The target is a BLUF domain-containing protein, or possibly one domain of it. The site is largely helical, with exposed glutamates next to hydrophobic side chains and lysines.

Target sequence: MNAHSRPFFALIFVSSVTEILSKEEVSVIVEAERKQSNSNGLSGMAIVLGGNVLRYVEGNEENVIAEFKQASRNYNITNIIKLFDGSIAHRYFENYLFMSNVHPSLSDFKSPEMKEYLEECLSIDSMPMRIIKDFIKNNT

The starting binder, an antibody Fv: VH: EVQLQQSGPELVKPGASVKVSCKASGYTFDDLTIYWVKQNHGESLEWIAYIADLFDSSFYNQKFQGKATVTLDKSSSTAFMHLNSLTSEDSAVYYCARGYNGLAFWGQGTLVTVSA VL: QAVVTQESALTTSPGETVTLTCRSSTGAVTFRNFANWVQEKPDHLFSGLIGVATIRLPGVPARFSGSLTGDKAVLTITGAQTEDEAIYFCALRLKSHWVFGGGTKLTVL

Here is the predicted structure of the unmutated complex.
Amino acid sequence: MNAHSRPFFALIFVSSVTEILSKEEVSVIVEAERKQSNSNGLSGMAIVLGGNVLRYVEGNEENVIAEFKQASRNYNITNIIKLFDGSIAHRYFENYLFMSNVHPSLSDFKSPEMKEYLEECLSIDSMPMRIIKDFIKNNT
Amino acid sequence: EVQLQQSGPELVKPGASVKVSCKASGYTFDDLTIYWVKQNHGESLEWIAYIADLFDSSFYNQKFQGKATVTLDKSSSTAFMHLNSLTSEDSAVYYCARGYNGLAFWGQGTLVTVSA
Amino acid sequence: QAVVTQESALTTSPGETVTLTCRSSTGAVTFRNFANWVQEKPDHLFSGLIGVATIRLPGVPARFSGSLTGDKAVLTITGAQTEDEAIYFCALRLKSHWVFGGGTKLTVL
């Protein structure tokens, strides 16, 4: 298909946490995931709303798939369901971003500027953005 | 067809306030995102503010901080912009636009004239 | 004081391909600037053409396309028509503020 240029790839999965982690434990996990994402040229977000987790990962296809395989082996989550995988025209995010209503102080969306940016992304009528928006709305 | 119907023209004196409405209809989106834009005498456009119901958020151009206040009535799909302490520099046509992949749908405009 | 710069005026003929450009004073235009192209026709008739640099908005003819090229946003009209005579505004999200360009008056002769 794209023999001489590869589009970006995106993957979304949802899962449930097996137990509530402390702010300090979540902070360690988030920083580790941020470092791994950055070293692999990936971006996206993790969203924790109550006991439900959504991960959106974008970047090079091979590295996105590898990130999903790594996450599916994580014993702190269960009931992993892939909701989307496919080509995307451009990356929506520069970094690994984190949102949580369980530990709100860890969220990257505290600033009005970051909230507005996420709202702009979620206003796009594309499958991956619609899935993220629906997850947020359904797990208020 | 998505339509944005704005309230009619306003003729007011300096120091007065106005409230412009923008009713969205024609398609049943769960979310509503509205941008407010000022068209200065005949040509240039300035963004005033944005309001969205997903996070119950609004965000203002710093230039209009304190001048404009935007609100959203989700039940009637109507956005409002309140302009206070009007001067002749506020005389303009004001537009609302609805976000859908961008500034897709525009209201017909509301002429505000501040006459001494 | 971010500024968005567009050509002030362009002239084309029916059937020709014309390009309009949109530059930012703050740096290269990327997809994260959510470039929008908006058309103003006579009697203050505004309609959105392009969002997120490349997405054609509802009801917009296929001759309109958007891209990012050489650090700027570009609107291309392939096979211009007389009805395309209008003012075209670019808008960019720059540091959380939406900034409009001055508009390009397109004349189709």

Numbering runs sequentially along each chain. Binder residues are labelled heavy or light, and unlabelled residues are the target's. All structures and outcomes here come from computation, not from experiment. Each mutant is built on and compared with the reference, the best design so far.

## Mutant 1: light F31Y and light H97Q

Light F31, in CDR-L1, rests against H90, while light H97, in CDR-L3, has no lasting contact. There is reason to expect that these substitutions make binding neither stronger nor weaker, so neither is kept. The tyrosine still meets H90, and its hydroxyl appears to add little.

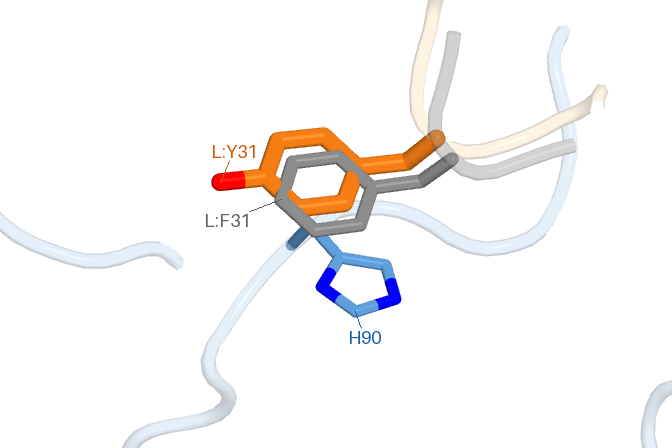
Light F31Y beside H90, with the old side chain gray, the new one orange and target residues blue. Each close-up shows one of several predicted models, with close polar atoms joined by dashes; a bond that most other predictions lack is treated as absent in the text.

## Mutant 2: heavy F59H

Heavy F59, in CDR-H2, lies across P112, E113 and E116. The model says histidine greatly weakens the interface, and the reference stands. No reliable pose emerges, but a more polar ring may be a poor partner for proline and the glutamates' aliphatic stems.

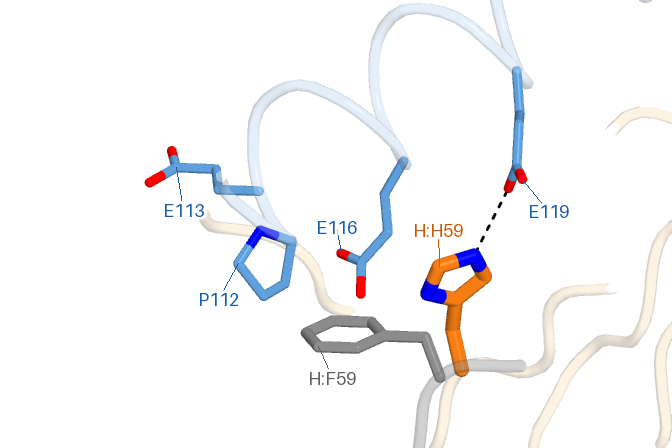
Heavy F59H with P112, E113, E116 and E119.

## Mutant 3: heavy F55G and heavy Y100F

Heavy F55, in CDR-H2, sits among M99, L118, E119 and I136, and heavy Y100, in CDR-H3, hydrogen-bonds to D125. Given both substitutions, the binder is predicted to bind far worse, and they are dropped. The complex cannot be placed with confidence. Lost hydrophobic packing, the missing hydroxyl or both could be responsible.

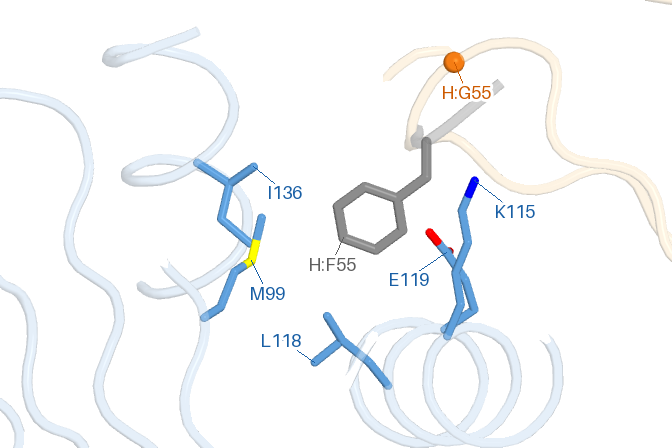
Heavy F55G with M99, K115, L118, E119 and I136.

## Mutant 4: heavy D31H and heavy F55L

Heavy D31, in CDR-H1, forms salt bridges with K133 and K137, and heavy F55 covers the hydrophobic patch around L118. Carrying both substitutions, the binder is improved in predicted binding and becomes the reference. The histidine gives up the salt bridges and leans on K133. The leucine contacts K115, L118, E119 and I136, and its backbone hydrogen-bonds to E119, as does that of heavy L54. Leucine may let the loop settle better, though neither substitution is tested alone.

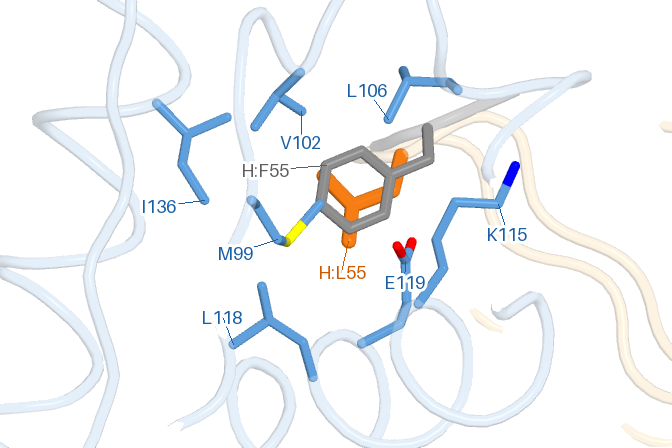
Heavy F55L with nearby residues including M99, K115, L118, E119 and I136.

## Mutant 5: heavy D53Y and light I55S

Heavy D53, in CDR-H2, lies near the like-charged E119, and light I55, in CDR-L2, grazes I124. Together the substitutions sharply decrease computed affinity and are discarded. Neither new side chain engages the target, and the heavy L54 backbone bond to E119 disappears. These small changes do not readily explain so large a loss.

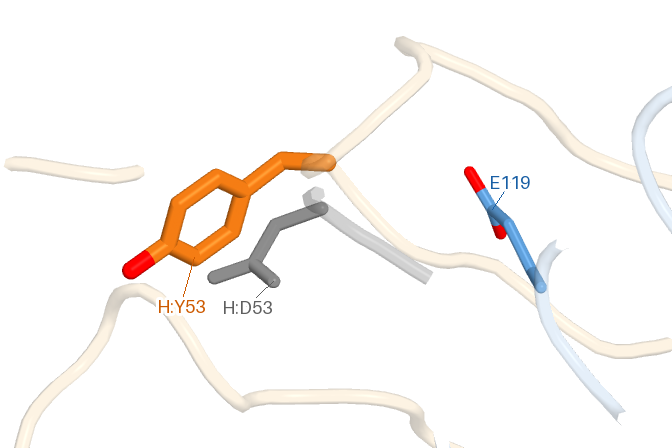
Heavy D53Y with E119.

## Mutant 6: heavy H31Y and heavy F59I

In the reference, heavy H31 touches K133 and heavy F59 touches E113. With both replaced, the binder is predicted to hold the target more firmly, making this the new reference. The tyrosine packs against L122 and K133 and hydrogen-bonds to the backbone of E119 and S123, while the isoleucine spans P112, E113 and E116. The tyrosine's reach or the broader aliphatic contact could each explain the gain.

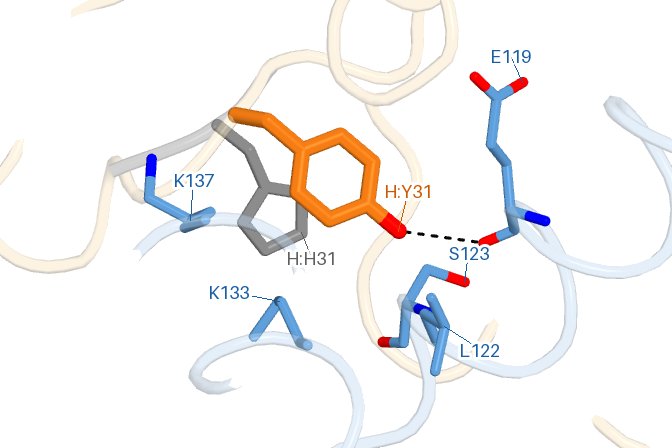
Heavy H31Y with E119, L122, S123, K133 and K137.

## Mutant 7: light F34V

Light F34, in CDR-L1, presses against Y117, E120 and C121. There is reason to expect that valine makes binding much weaker, so phenylalanine stays. The prediction yields no dependable structure, but valine is probably too short to cover this face of the helix.

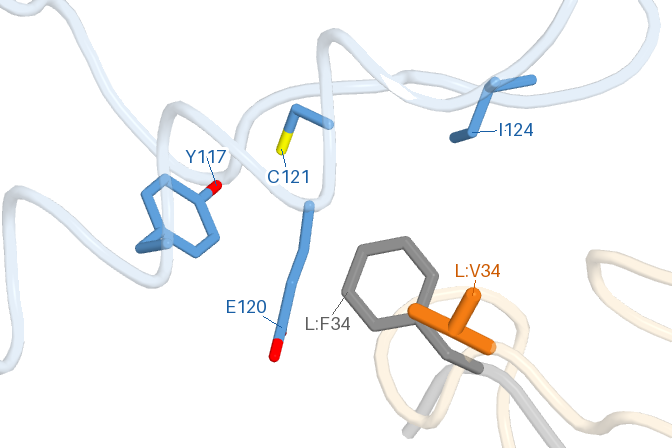
Light F34V with Y117, E120, C121 and I124.

## Mutant 8: heavy Y100V and light F31H

Heavy Y100 both packs against and hydrogen-bonds to D125, and light F31 rests on H90. The model says this pair weakens the interface, and it is not kept. The histidine adds a hydrogen bond to H90, but the valine loses D125 and only brushes S123, which seems the likelier cause.

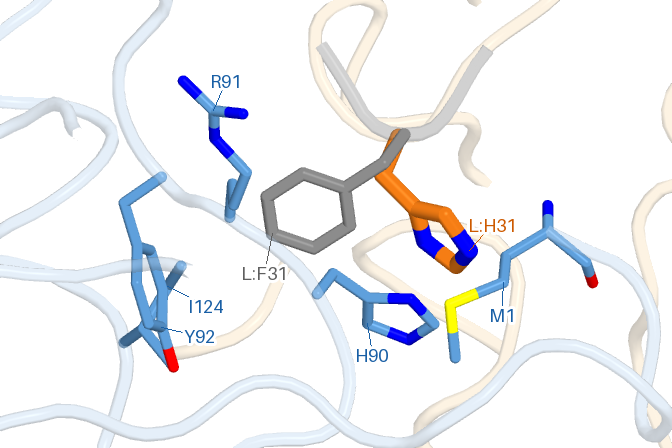
Light F31H with M1, H90, R91, Y92 and I124.

## Mutant 9: heavy Y50N and heavy L55D

Heavy Y50, in CDR-H2, contacts E116 and hydrogen-bonds to E119, while heavy L55 nestles among M99, K115, L118 and E119. Given these substitutions, the binder is expected to bind far worse, leaving the reference unchanged. The pose is uncertain. A carboxylate in a hydrophobic patch beside E119 should be costly, and asparagine may not reach the tyrosine's partners.

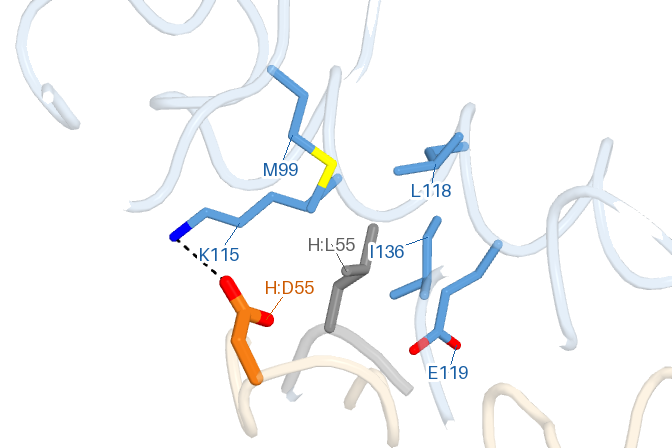
Heavy L55D with M99, K115, L118, E119 and I136.

## Mutant 10: heavy D30Q and heavy I59M

Heavy D30, in CDR-H1, forms a salt bridge with K133 and hydrogen-bonds through its backbone to K137. Heavy I59 covers P112, E113 and E116. Carrying both substitutions, the binder is impaired in predicted binding and is set aside. Methionine keeps the isoleucine's partners, but glutamine only skims K137, and heavy Y31 loses its bonds to the target backbone. That suggests, without proving, that the trouble lies in CDR-H1.

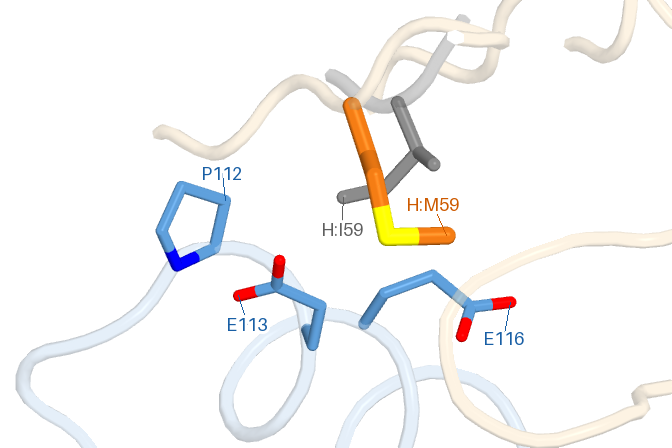
Heavy I59M with P112, E113 and E116.

## Mutant 11: heavy L55A and light T54A

Heavy L55 occupies the patch at M99 and L118, whereas light T54, in CDR-L2, makes no persistent contact. The substitutions greatly decrease predicted affinity and are dropped. There is no trustworthy pose to inspect, but alanine probably leaves the patch underfilled, as glycine would.

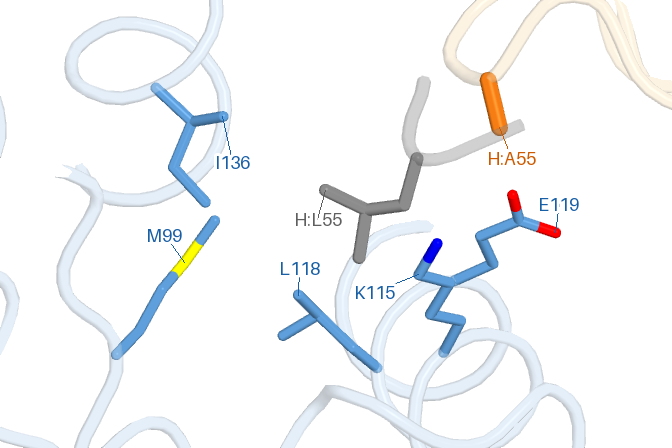
Heavy L55A with M99, K115, L118, E119 and I136.

## Mutant 12: heavy T33I

Heavy T33, in CDR-H1, has no consistent contact with the target. With isoleucine there, the modelled binder holds the target more firmly and becomes the reference. The new side chain packs against E119, while heavy Y50 gains contact with E120 and light S96 hydrogen-bonds to E116. The larger, nonpolar residue plausibly fills a gap along the glutamate's stem.

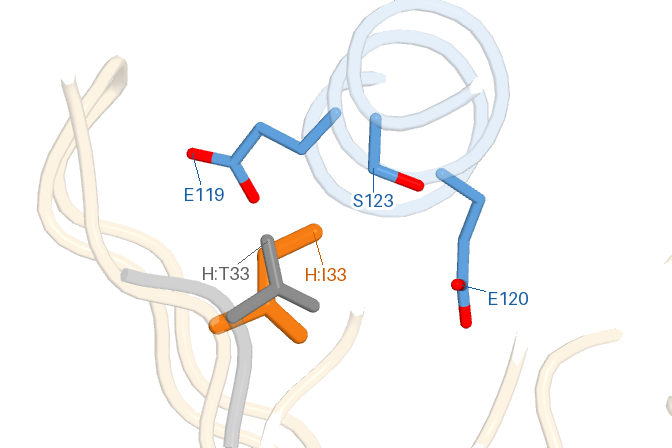
Heavy T33I with E119, E120 and S123.

## Mutant 13: heavy I59A

Heavy I59 still spans P112, E113 and E116. The model says alanine weakens the interface, so isoleucine is retained. Alanine loses those contacts, and heavy Y50 no longer hydrogen-bonds to E119 or touches E120. A methyl group seems too small to reach the helix or support the neighbouring packing.

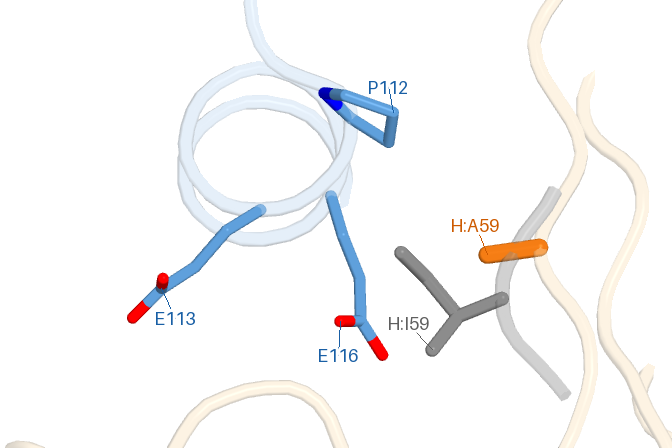
Heavy I59A with P112, E113 and E116.

## Mutant 14: heavy I59F and heavy Y100E

Heavy I59 covers the P112 end of the helix, and heavy Y100 holds D125 beyond the other end. Given both substitutions, the binder is predicted to bind worse, and the reference stands. Phenylalanine touches only P112, and glutamate swaps the hydrogen bond for a negative charge near D125. Repulsion and reduced packing may both contribute.

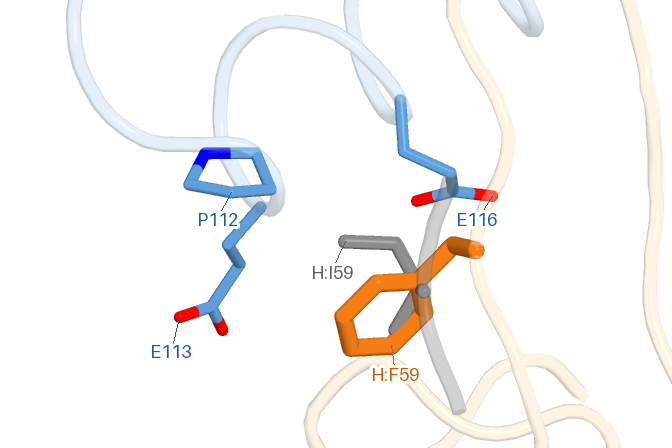
Heavy I59F with P112, E113 and E116.

## Mutant 15: heavy Y31D and light H97Q

Heavy Y31 contacts L122, K133 and the backbone of E119 and S123, while light H97 has no regular partner. Carrying both substitutions, the binder is essentially unchanged in predicted binding, so neither is adopted. Aspartate loses the backbone bonds but forms a salt bridge with K133, apparently a roughly even trade.

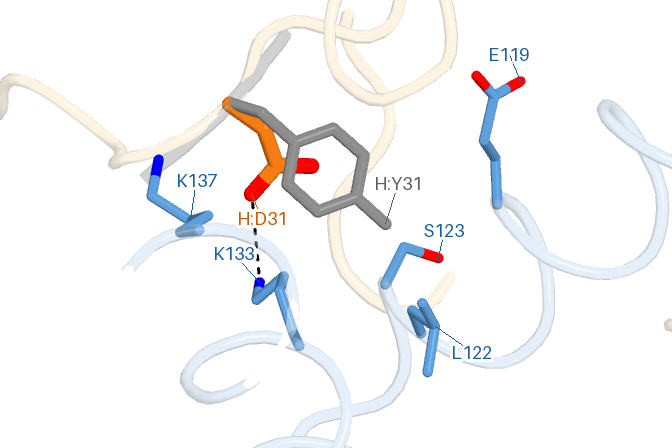
Heavy Y31D with E119, L122, S123, K133 and K137.

## What the target favors

The best design is mutant 12, which carries heavy D31Y, heavy T33I, heavy F55L and heavy F59I and is predicted to bind far better than the start.

Its sequence: VH: EVQLQQSGPELVKPGASVKVSCKASGYTFDYLIIYWVKQNHGESLEWIAYIADLLDSSIYNQKFQGKATVTLDKSSSTAFMHLNSLTSEDSAVYYCARGYNGLAFWGQGTLVTVSA VL: QAVVTQESALTTSPGETVTLTCRSSTGAVTFRNFANWVQEKPDHLFSGLIGVATIRLPGVPARFSGSLTGDKAVLTITGAQTEDEAIYFCALRLKSHWVFGGGTKLTVL

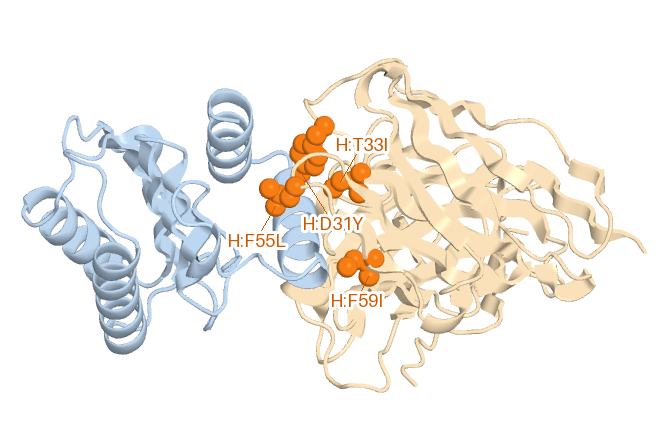
The final complex, with the target pale blue, the binder pale orange and side chains that differ from the start as orange spheres.

The predictions favor nonpolar packing along the helix from P112 to S123, despite its acidity. The clearest evidence comes from single substitutions: isoleucine at heavy 33 against E119, phenylalanine at light 34 against Y117 and E120, and a substantial hydrophobic residue at heavy 59. Paired substitutions suggest isoleucine for that last position and leucine at heavy 55, by M99 and L118.

Around this core, paired substitutions also support tyrosine at heavy 100 for D125 and aspartate at heavy 30 near K133 and K137. Heavy 31 appears to accept tyrosine or aspartate, and light 31 phenylalanine or tyrosine. In the final model, heavy Y35, heavy Y50, heavy S57, light R93 and light W98 give the helix's glutamates polar partners, though none is varied alone.

The predictions argue against histidine or alanine at heavy 59 and valine at light 34. With less certainty, they also argue against tiny or acidic residues at heavy 55 and a negative charge facing D125.